Mutations in a minibinder against a Phytophthora cactorum protein

The target was an integrase zinc-binding domain-containing protein from Phytophthora cactorum, possibly one domain of it, with this sequence: MAYRNDESLASLVRFLTAGKEAKSEWLSPRQRSRLHRYEWQDGLLYYRVEPHEPLRVVVPNDEDLKFDILQEAHDAPSSGHLGREKTFLSVSQAFWWTHMYKWVTLYVKTCETCQR

The starting design was a 74-residue minibinder: QSLSDFIERSERAEEKRERGERIKEAAQEVLAEDPDFDPRIIIDFFRFRGFTDEEIEEIVADNPELREALRELQ

In silico complex, binder last:
């Protein structure tokens, strides 16, 4: 399971996949209050920021994967080495993970092409 | 085997070390802006950029927080 290395995400996936056997005590009070934002589809966890917005893929706790996503969003020829804010907006349209803005900050600050 | 090969390897190593120093500088700014940012993420970023743990250790030697983060991940 892609989410097993994050105890919090693993608990959410367990709950969402258990059907009628799901137990609320598997989740913290905070997880329960936010449960309506999550969906499990085809082996992936999805997150919605607002009810009418598109779902975002919850990225598992795999730092290489997160950096690969940032590299594609920022460094790729079609992306054009956008600044921190536009890179964040680009990634956040499809993906979700904890502290994502700070990850974007680290990535953009270390980009040699963006350093003049 | 040749002298030119040695010189080229030395130049590439120095360039990599300079890149590592810039990563450390950016990381220090991120940590200063958010003391709760997990410094182990910075070590993972070094690894993603192709630095070995030995290289990371040399680069972060003067930063206790990053040194401890590296030790925790070894």
């Amino acid at each position: 399971m892609a989410y097993r290395n994050d105890e919090s995400l693993a608990s959410l996936v367990r709950f969402l996949t258990a059907g009628k056997e799901a137990k609320s005590e598997w989740l913290s009070p905070r997880q329960r209050s936010r449960l309506h934002r999550y969906e499990w589809q085809d082996g992936l966890l999805y997150y919605r920021v607002e009810p009418h917005e598109p779902l975002r893929v919850v990225v598992p706790n795999d730092e290489d994967l997160k950096f690969d996503i940032l590299q594609e969003a920022h460094d790729a020829p079609s992306s054009g080495h956008l600044g921190r804010e536009k890179t964040f907006l680009s990634v956040s349209q499809a993906f979700w993970w904890t502290h994502m803005y700070k990850w974007v900050t680290l990535y953009v600050k270390t980009c040699e092409t963006c350093q003049r | 085997q040749s002298l030119s090969d040695f010189i080229e390897r030395s130049e590439r190593a120095e360039e990599k070390r300079e890149r590592g120093e810039r990563i450390k500088e950016a990381a220090q700014e991120v940590l200063a802006e958010d003391p709760d940012f997990d410094p182990r993420i910075i070590i993972d970023f070094f690894r993603f950029r192709g630095f070995t743990d030995e290289e990371i250790e040399e680069i972060v030697a003067d930063n206790p927080e990053l040194r401890e983060a590296l030790r925790e991940l070894q």

The site on the target was mostly helical, comprising Glu63, Asp64, Phe67 and Leu70 in one stretch and Lys102, Trp103, Thr105, Leu106, Tyr107, Lys109, Thr110 and Glu112 in another, with His99 and Cys111 in loops. All structures and binding outcomes described here were computed, and none was measured. In each round a script mutated the best design so far, called the baseline, and the variant was compared with it. Mutations always refer to the binder.

Round 1. The starting design, which could not be placed on the target with confidence, received I23Q, A26D and A27R in helix 1 and F45W in helix 2. None of the old residues had dependable contacts. By the score the variant was inferior, and it was discarded. Its position was also uncertain, so contacts offered no explanation.

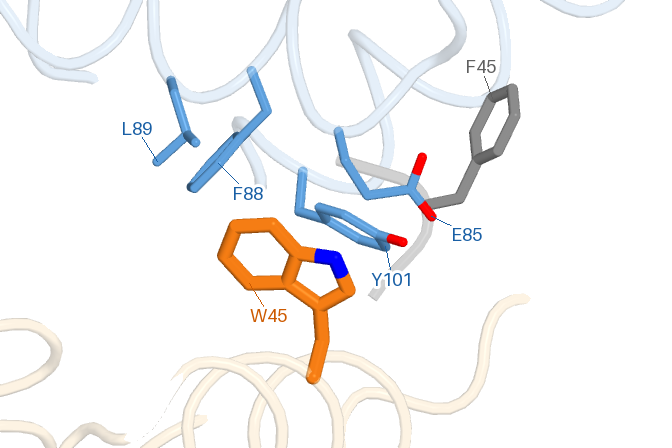
F45W near target Glu85, Phe88, Leu89 and Tyr101, with the old binder laid onto the new pose; in the close-ups, old side chains are gray, new ones orange and target residues blue. Dashes in these pictures mark polar contacts in a single prediction; the text follows the consensus of the predictions, so the two can differ.

Round 2. D34W, in the loop after helix 1, was combined with D44S and R49L in helix 2, again at positions with no established contacts. The result was far superior by the score and became the baseline. A defined pose emerged, in which Trp34 lay against target Tyr101, Lys102 and Thr105, Ser44 touched and hydrogen-bonded to target Glu63, and Leu49 found no lasting partner. The indole offered a broad packing surface, and removing Asp44 may have relieved repulsion from Glu63, although neither effect was isolated.

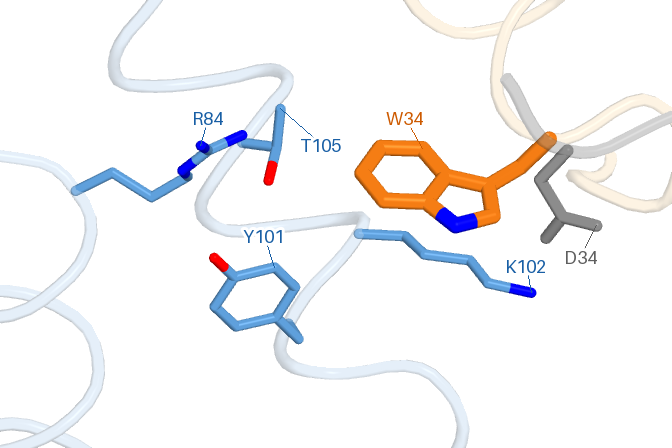
D34W with target Arg84, Tyr101, Lys102 and Thr105.

Round 3. W34E replaced the tryptophan resting on target Tyr101, Lys102 and Thr105, and S44F replaced the serine bonded to target Glu63. This pair proved far inferior and was dropped. The model no longer settled on a binding position. Giving up both sets of contacts at once was probably more than this particular interface could tolerate.

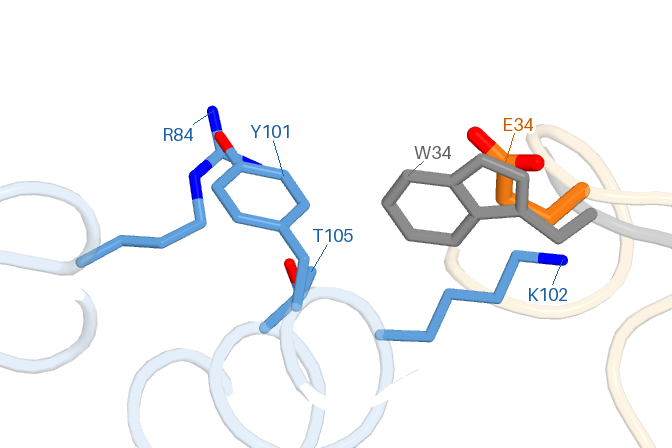
W34E with target Arg84, Tyr101, Lys102 and Thr105.

Round 4. The mutations were R22Q, I23S, E29D and F45A. Arg22 and Glu29 had formed salt bridges with target Glu112 and Lys109, respectively, Ile23 had touched Thr110, and Phe45 had packed against Phe67, Leu106, Tyr107 and Thr110. The score placed the variant far below the baseline, which stood. Gln22 merely touched target Thr113, Ser23 grazed Thr110 and Thr113, and Ala45 reached only Phe67 and Leu106. Asp29 kept its salt bridge and binder Glu33 gained one with target Arg84, while binder Phe48 lost contact with Asp64. Shrinking two hydrophobic side chains and losing the bridge to Glu112 were the likely costs.

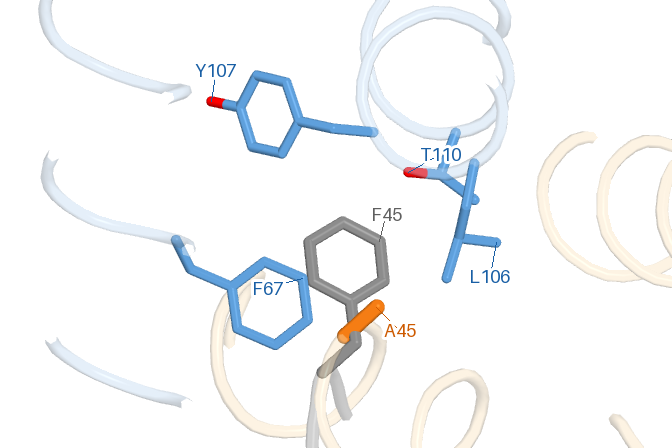
F45A with target Phe67, Leu106, Tyr107 and Thr110.

Round 5. V30H and S44H altered the valine packed against target Leu106 and the serine bonded to target Glu63. The variant was inferior by the score and was not kept. His30 touched Lys102, Thr105 and Leu106 and hydrogen-bonded to the Lys102 backbone, whereas His44 touched Glu63 without bonding to it. Binder Ile41 gained contact with Phe67, but Ile23 lost Thr110, and Trp34 lost Tyr101 and Thr105. The larger side chains may have shifted the binder, buying local contacts at their neighbours' expense.

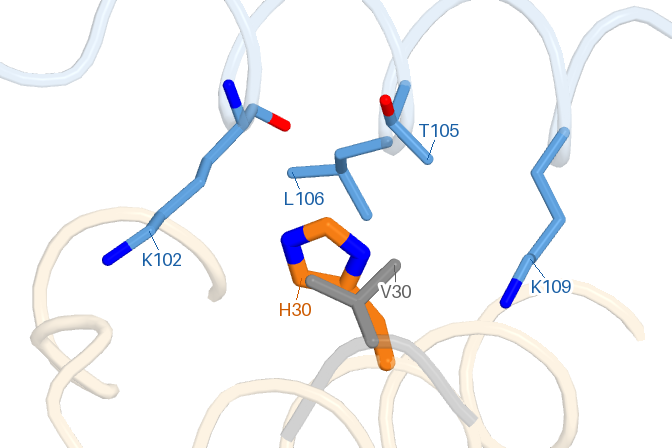
V30H with target Lys102, Thr105, Leu106 and Lys109.

Round 6. I23Y enlarged the residue touching target Thr110, and L49R restored arginine where leucine had made no stable contact. The design was superior by the score, and both mutations were carried forward. Tyr23 packed against Thr110 and Glu112, hydrogen-bonding to the former's backbone and to the latter. Arg49 lay along Tyr107 and Thr110, bonding to both backbones and to the Thr110 side chain. Binder Ser44, Phe45 and Phe48 gained packing on Phe67, Trp103 and Tyr107, respectively, while Phe37 and Ile42 lost Leu106 and Ser44 kept only its hydrogen bond to Glu63. Long side chains with donor groups plausibly suited the end of this target helix, where backbone carbonyls tend to be exposed, but their separate contributions were unknown.

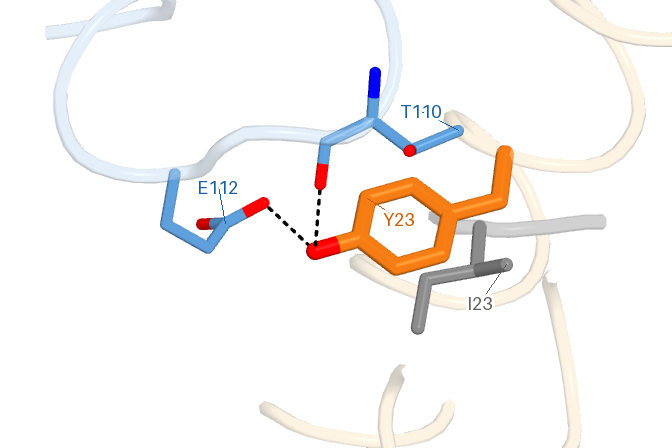
I23Y with target Thr110 and Glu112.

Round 7. S10T changed a helix 1 position with no regular target contact, and was accompanied by S44F and F48K. Ser44 had bonded to target Glu63 and touched Phe67, while Phe48 had packed against Phe67 and Tyr107. The variant was about level by the score, so the baseline remained. Thr10 found no partner, Phe44 spread over Glu63, Asp64, Phe67 and Trp103, and Lys48 formed a salt bridge with Asp64 while still touching Phe67. These gains seemed to offset the lost hydrogen bond and Tyr107 packing.

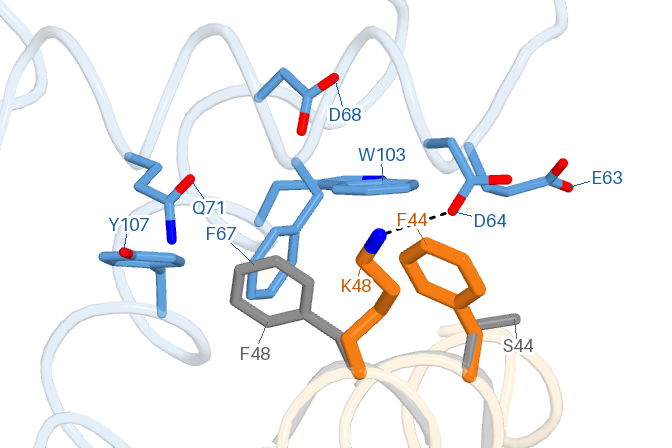
S44F and F48K with target Glu63, Asp64, Phe67, Asp68, Gln71, Trp103 and Tyr107.

Round 8. A26W replaced the alanine against target Lys109, and R49N shortened the arginine bonded to target Tyr107 and Thr110. By the score the outcome was far inferior, and the pair was rejected. No reliable complex was predicted. Tryptophan may have been too bulky where the two helices approached closely, and asparagine probably lacked the reach of arginine.

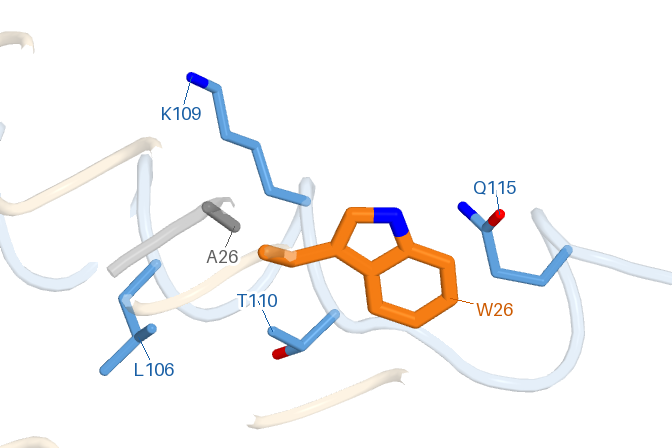
A26W with target Leu106, Lys109, Thr110 and Gln115.

Round 9. Y23I, W34D, R40K and S44D were made together. Tyr23 had bonded to target Thr110 and Glu112, Trp34 had covered Tyr101, Lys102 and Thr105, and Ser44 had contacted Glu63 and Phe67; Arg40, in helix 2, had no consistent partner. Far inferior by the score, this variant was set aside. It was the starting sequence apart from Lys40, and its placement was likewise uncertain. Arg49 was still present, so it evidently could not secure the modelled interface without help.

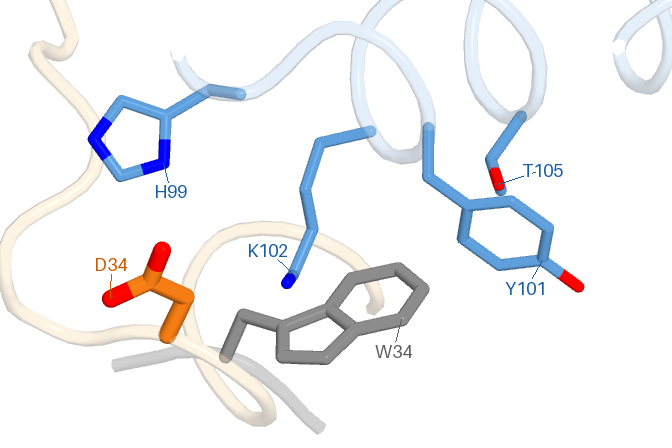
W34D with target His99, Tyr101, Lys102 and Thr105.

Round 10. R19H and Y23E changed two helix 1 residues that had both touched target Glu112, with Tyr23 also bonding to it and to Thr110. The baseline was retained, the variant being far inferior by the score. The pose became indeterminate. Glutamate could not ordinarily donate the tyrosine's hydrogen bonds and would probably repel Glu112, an effect that losing the charge of Arg19 may have compounded.

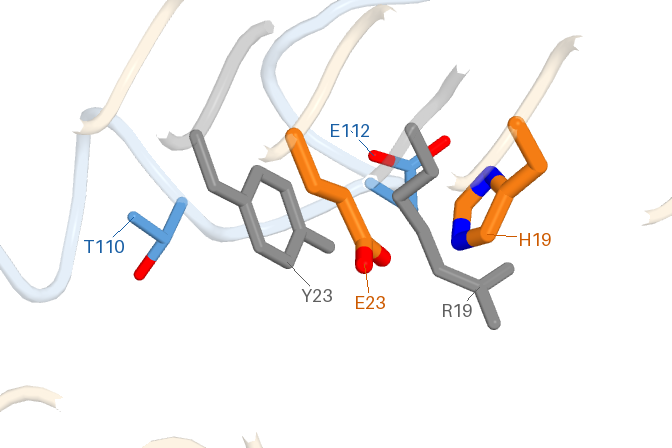
Y23E and R19H with target Thr110 and Glu112, the variant laid onto the earlier design's pose.

Round 11. Helix 1 received R19Y, A26V, A27K and E29R. Arg19 had touched target Glu112, Ala27 had brushed Leu106, and Lys109 had been held by packing from Ala26 and a salt bridge from Glu29. The set scored as far inferior and went no further. No trustworthy pose remained. Reversing the charge opposite Lys109 was a plausible cause, as was crowding at position 26, but the mutations could not be separated.

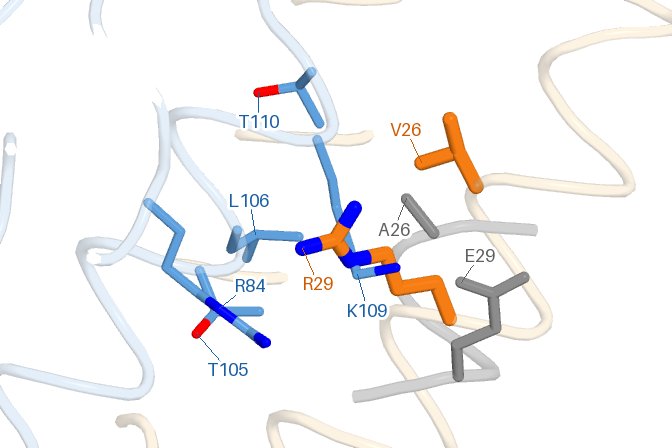
A26V and E29R with target Arg84, Thr105, Leu106, Lys109 and Thr110, the variant laid onto the earlier design's pose.

Round 12. W34E, S44F and F48K were combined with E65R in helix 4. Trp34 had rested on target Tyr101, Lys102 and Thr105, Ser44 had contacted Glu63 and Phe67, Phe48 had touched Phe67 and Tyr107, and Glu65 had no stable contact. The variant was superior by the score and became the baseline with all four mutations. Phe44 and Lys48 repeated their round 7 contacts, Glu34 packed against His99 and Lys102, and Arg65 did not engage the target. Binder Val30 gained Lys102 and Thr105, and Glu33 took over the salt bridge to Lys102 from Asp36. Since round 7 had been level, the advantage may have come from this rearrangement around the loop, though positions 10 and 65 also differed. W34E and S44F had fared badly in round 3, so they apparently depended on support such as Tyr23, Lys48 or Arg49.

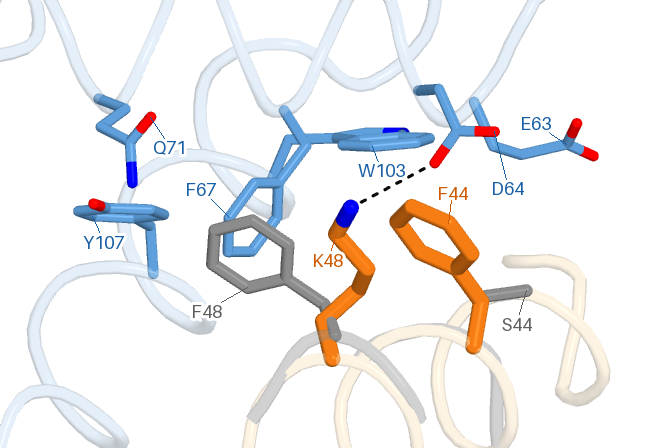
S44F and F48K with target Glu63, Asp64, Phe67, Gln71, Trp103 and Tyr107.

Round 13. E14K, at a helix 1 position without steady contacts, accompanied F44R, K48F and R49Y. Phe44 had covered target Glu63, Asp64, Phe67 and Trp103, Lys48 had paired with Asp64 and touched Phe67, and Arg49 had bonded to Tyr107 and Thr110. The score was far inferior, leaving the baseline unchanged. The binder could not be positioned reliably. Phenylalanine had been accommodated at position 48 before, so suspicion fell more on positions 44 and 49, or on disturbing all three together.

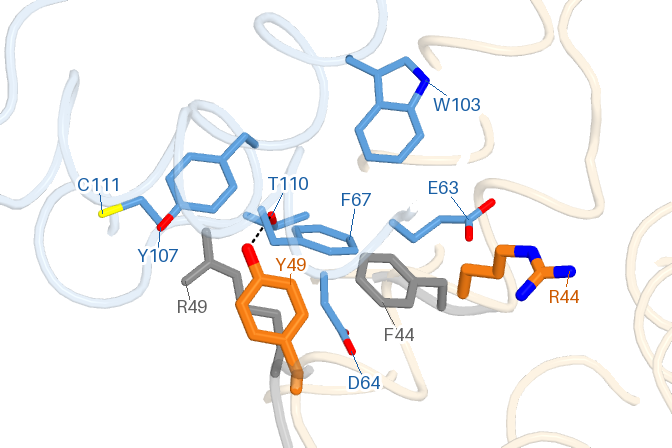
R49Y and F44R with target Glu63, Asp64, Phe67, Trp103, Tyr107, Thr110 and Cys111.

Round 14. The mutations were V30T, I41E, F45Y and R49N. Val30 had packed against target Lys102, Thr105 and Leu106, Ile41 against Glu63 and Trp103, and Phe45 against Phe67, Trp103, Leu106 and Tyr107, while Arg49 had bonded to Tyr107 and Thr110. This combination was far inferior by the score and was abandoned. The prediction gave no definite pose. Polar groups were probably costly to bury on the hydrophobic patch, Glu41 would have faced the like charge of Glu63, and arginine's bonds were again sacrificed.

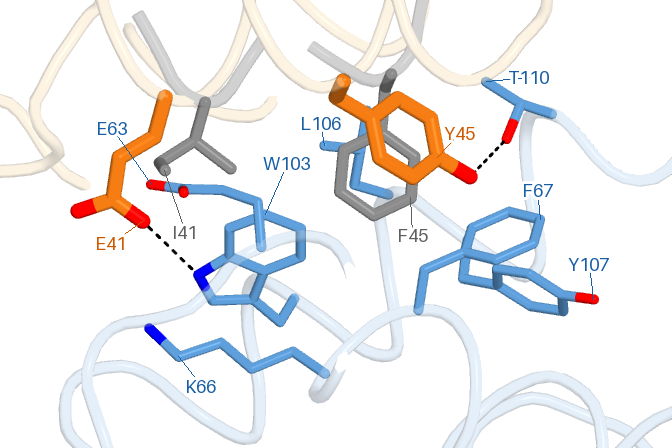
F45Y and I41E with target Glu63, Lys66, Phe67, Trp103, Leu106, Tyr107 and Thr110.

Round 15. Y23L and F44Y were paired with the loop mutations E34L and D36N. Tyr23 had bonded to target Thr110 and Glu112, Phe44 had spanned Glu63, Asp64, Phe67 and Trp103, Glu34 had touched His99 and Lys102, and Asp36 had only skimmed His99. The variant was not adopted, as it was far inferior by the score. Leu23 touched Thr110 without hydrogen bonds, Tyr44 kept only Glu63, Leu34 kept only Lys102, and Asn36 had no lasting contact. Binder Val30 and Glu33 lost their round 12 gains. New contacts from Ala26 to Thr110 and from Lys48 to Asp68 apparently could not compensate for such widespread thinning of the interface.

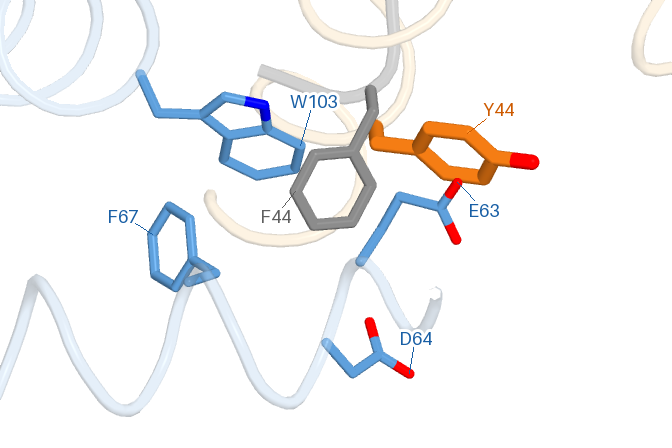
F44Y with target Glu63, Asp64, Phe67 and Trp103.

Round 16. R22H, E29Y, V30W and K48E were introduced. Arg22, Glu29 and Lys48 had formed salt bridges with target Glu112, Lys109 and Asp64, respectively, and Val30 had fitted against Lys102, Thr105 and Leu106. The result was far inferior by the score and was discarded. No credible pose survived. Removing the ion pairs, setting glutamate opposite Asp64 and forcing tryptophan into a valine-sized space could each have contributed.

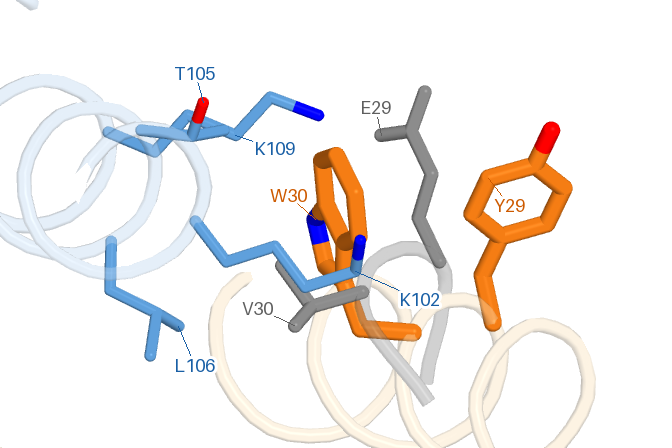
V30W and E29Y with target Lys102, Thr105, Leu106 and Lys109.

The best design overall was that of round 12, which differed from the start by I23Y, D34E, D44F, F48K and E65R. It was far superior to the start by the score, and its interface was predicted with confidence. Its sequence was: QSLSDFIERSERAEEKRERGERYKEAAQEVLAEEPDFDPRIIIFFFRKRGFTDEEIEEIVADNPRLREALRELQ

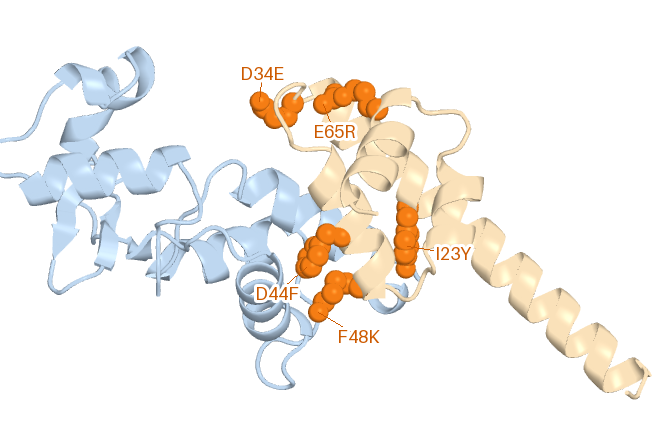
The whole final complex, with the target pale blue, the binder pale orange and side chains that differ from the start shown as orange spheres.

The predictions favored a hydrophobic centre, with binder Val30, Phe37, Ile41, Ile42, Phe44 and Phe45 covering target Phe67, Trp103, Leu106 and Tyr107. At the end of the target helix they favored long hydrogen-bond donors, Tyr23 and Arg49, around Thr110. Complementary charges lined the edge: binder Arg22 with target Glu112, Glu29 with Lys109, Glu33 with Lys102 and Lys48 with Asp64. Position 34 accepted tryptophan or, with suitable support, glutamate, and position 44 accepted serine or, likewise depending on context, phenylalanine.

The predictions disfavored variants that enlarged Ala26 or Val30, shrank Phe45, added polarity to the hydrophobic centre, removed the donors at positions 23 and 49, or set like charges opposite target Glu63, Asp64, Lys109 or Glu112. Because every round combined mutations, these preferences were inferred from groups of changes, and whether any design actually binds remained untested.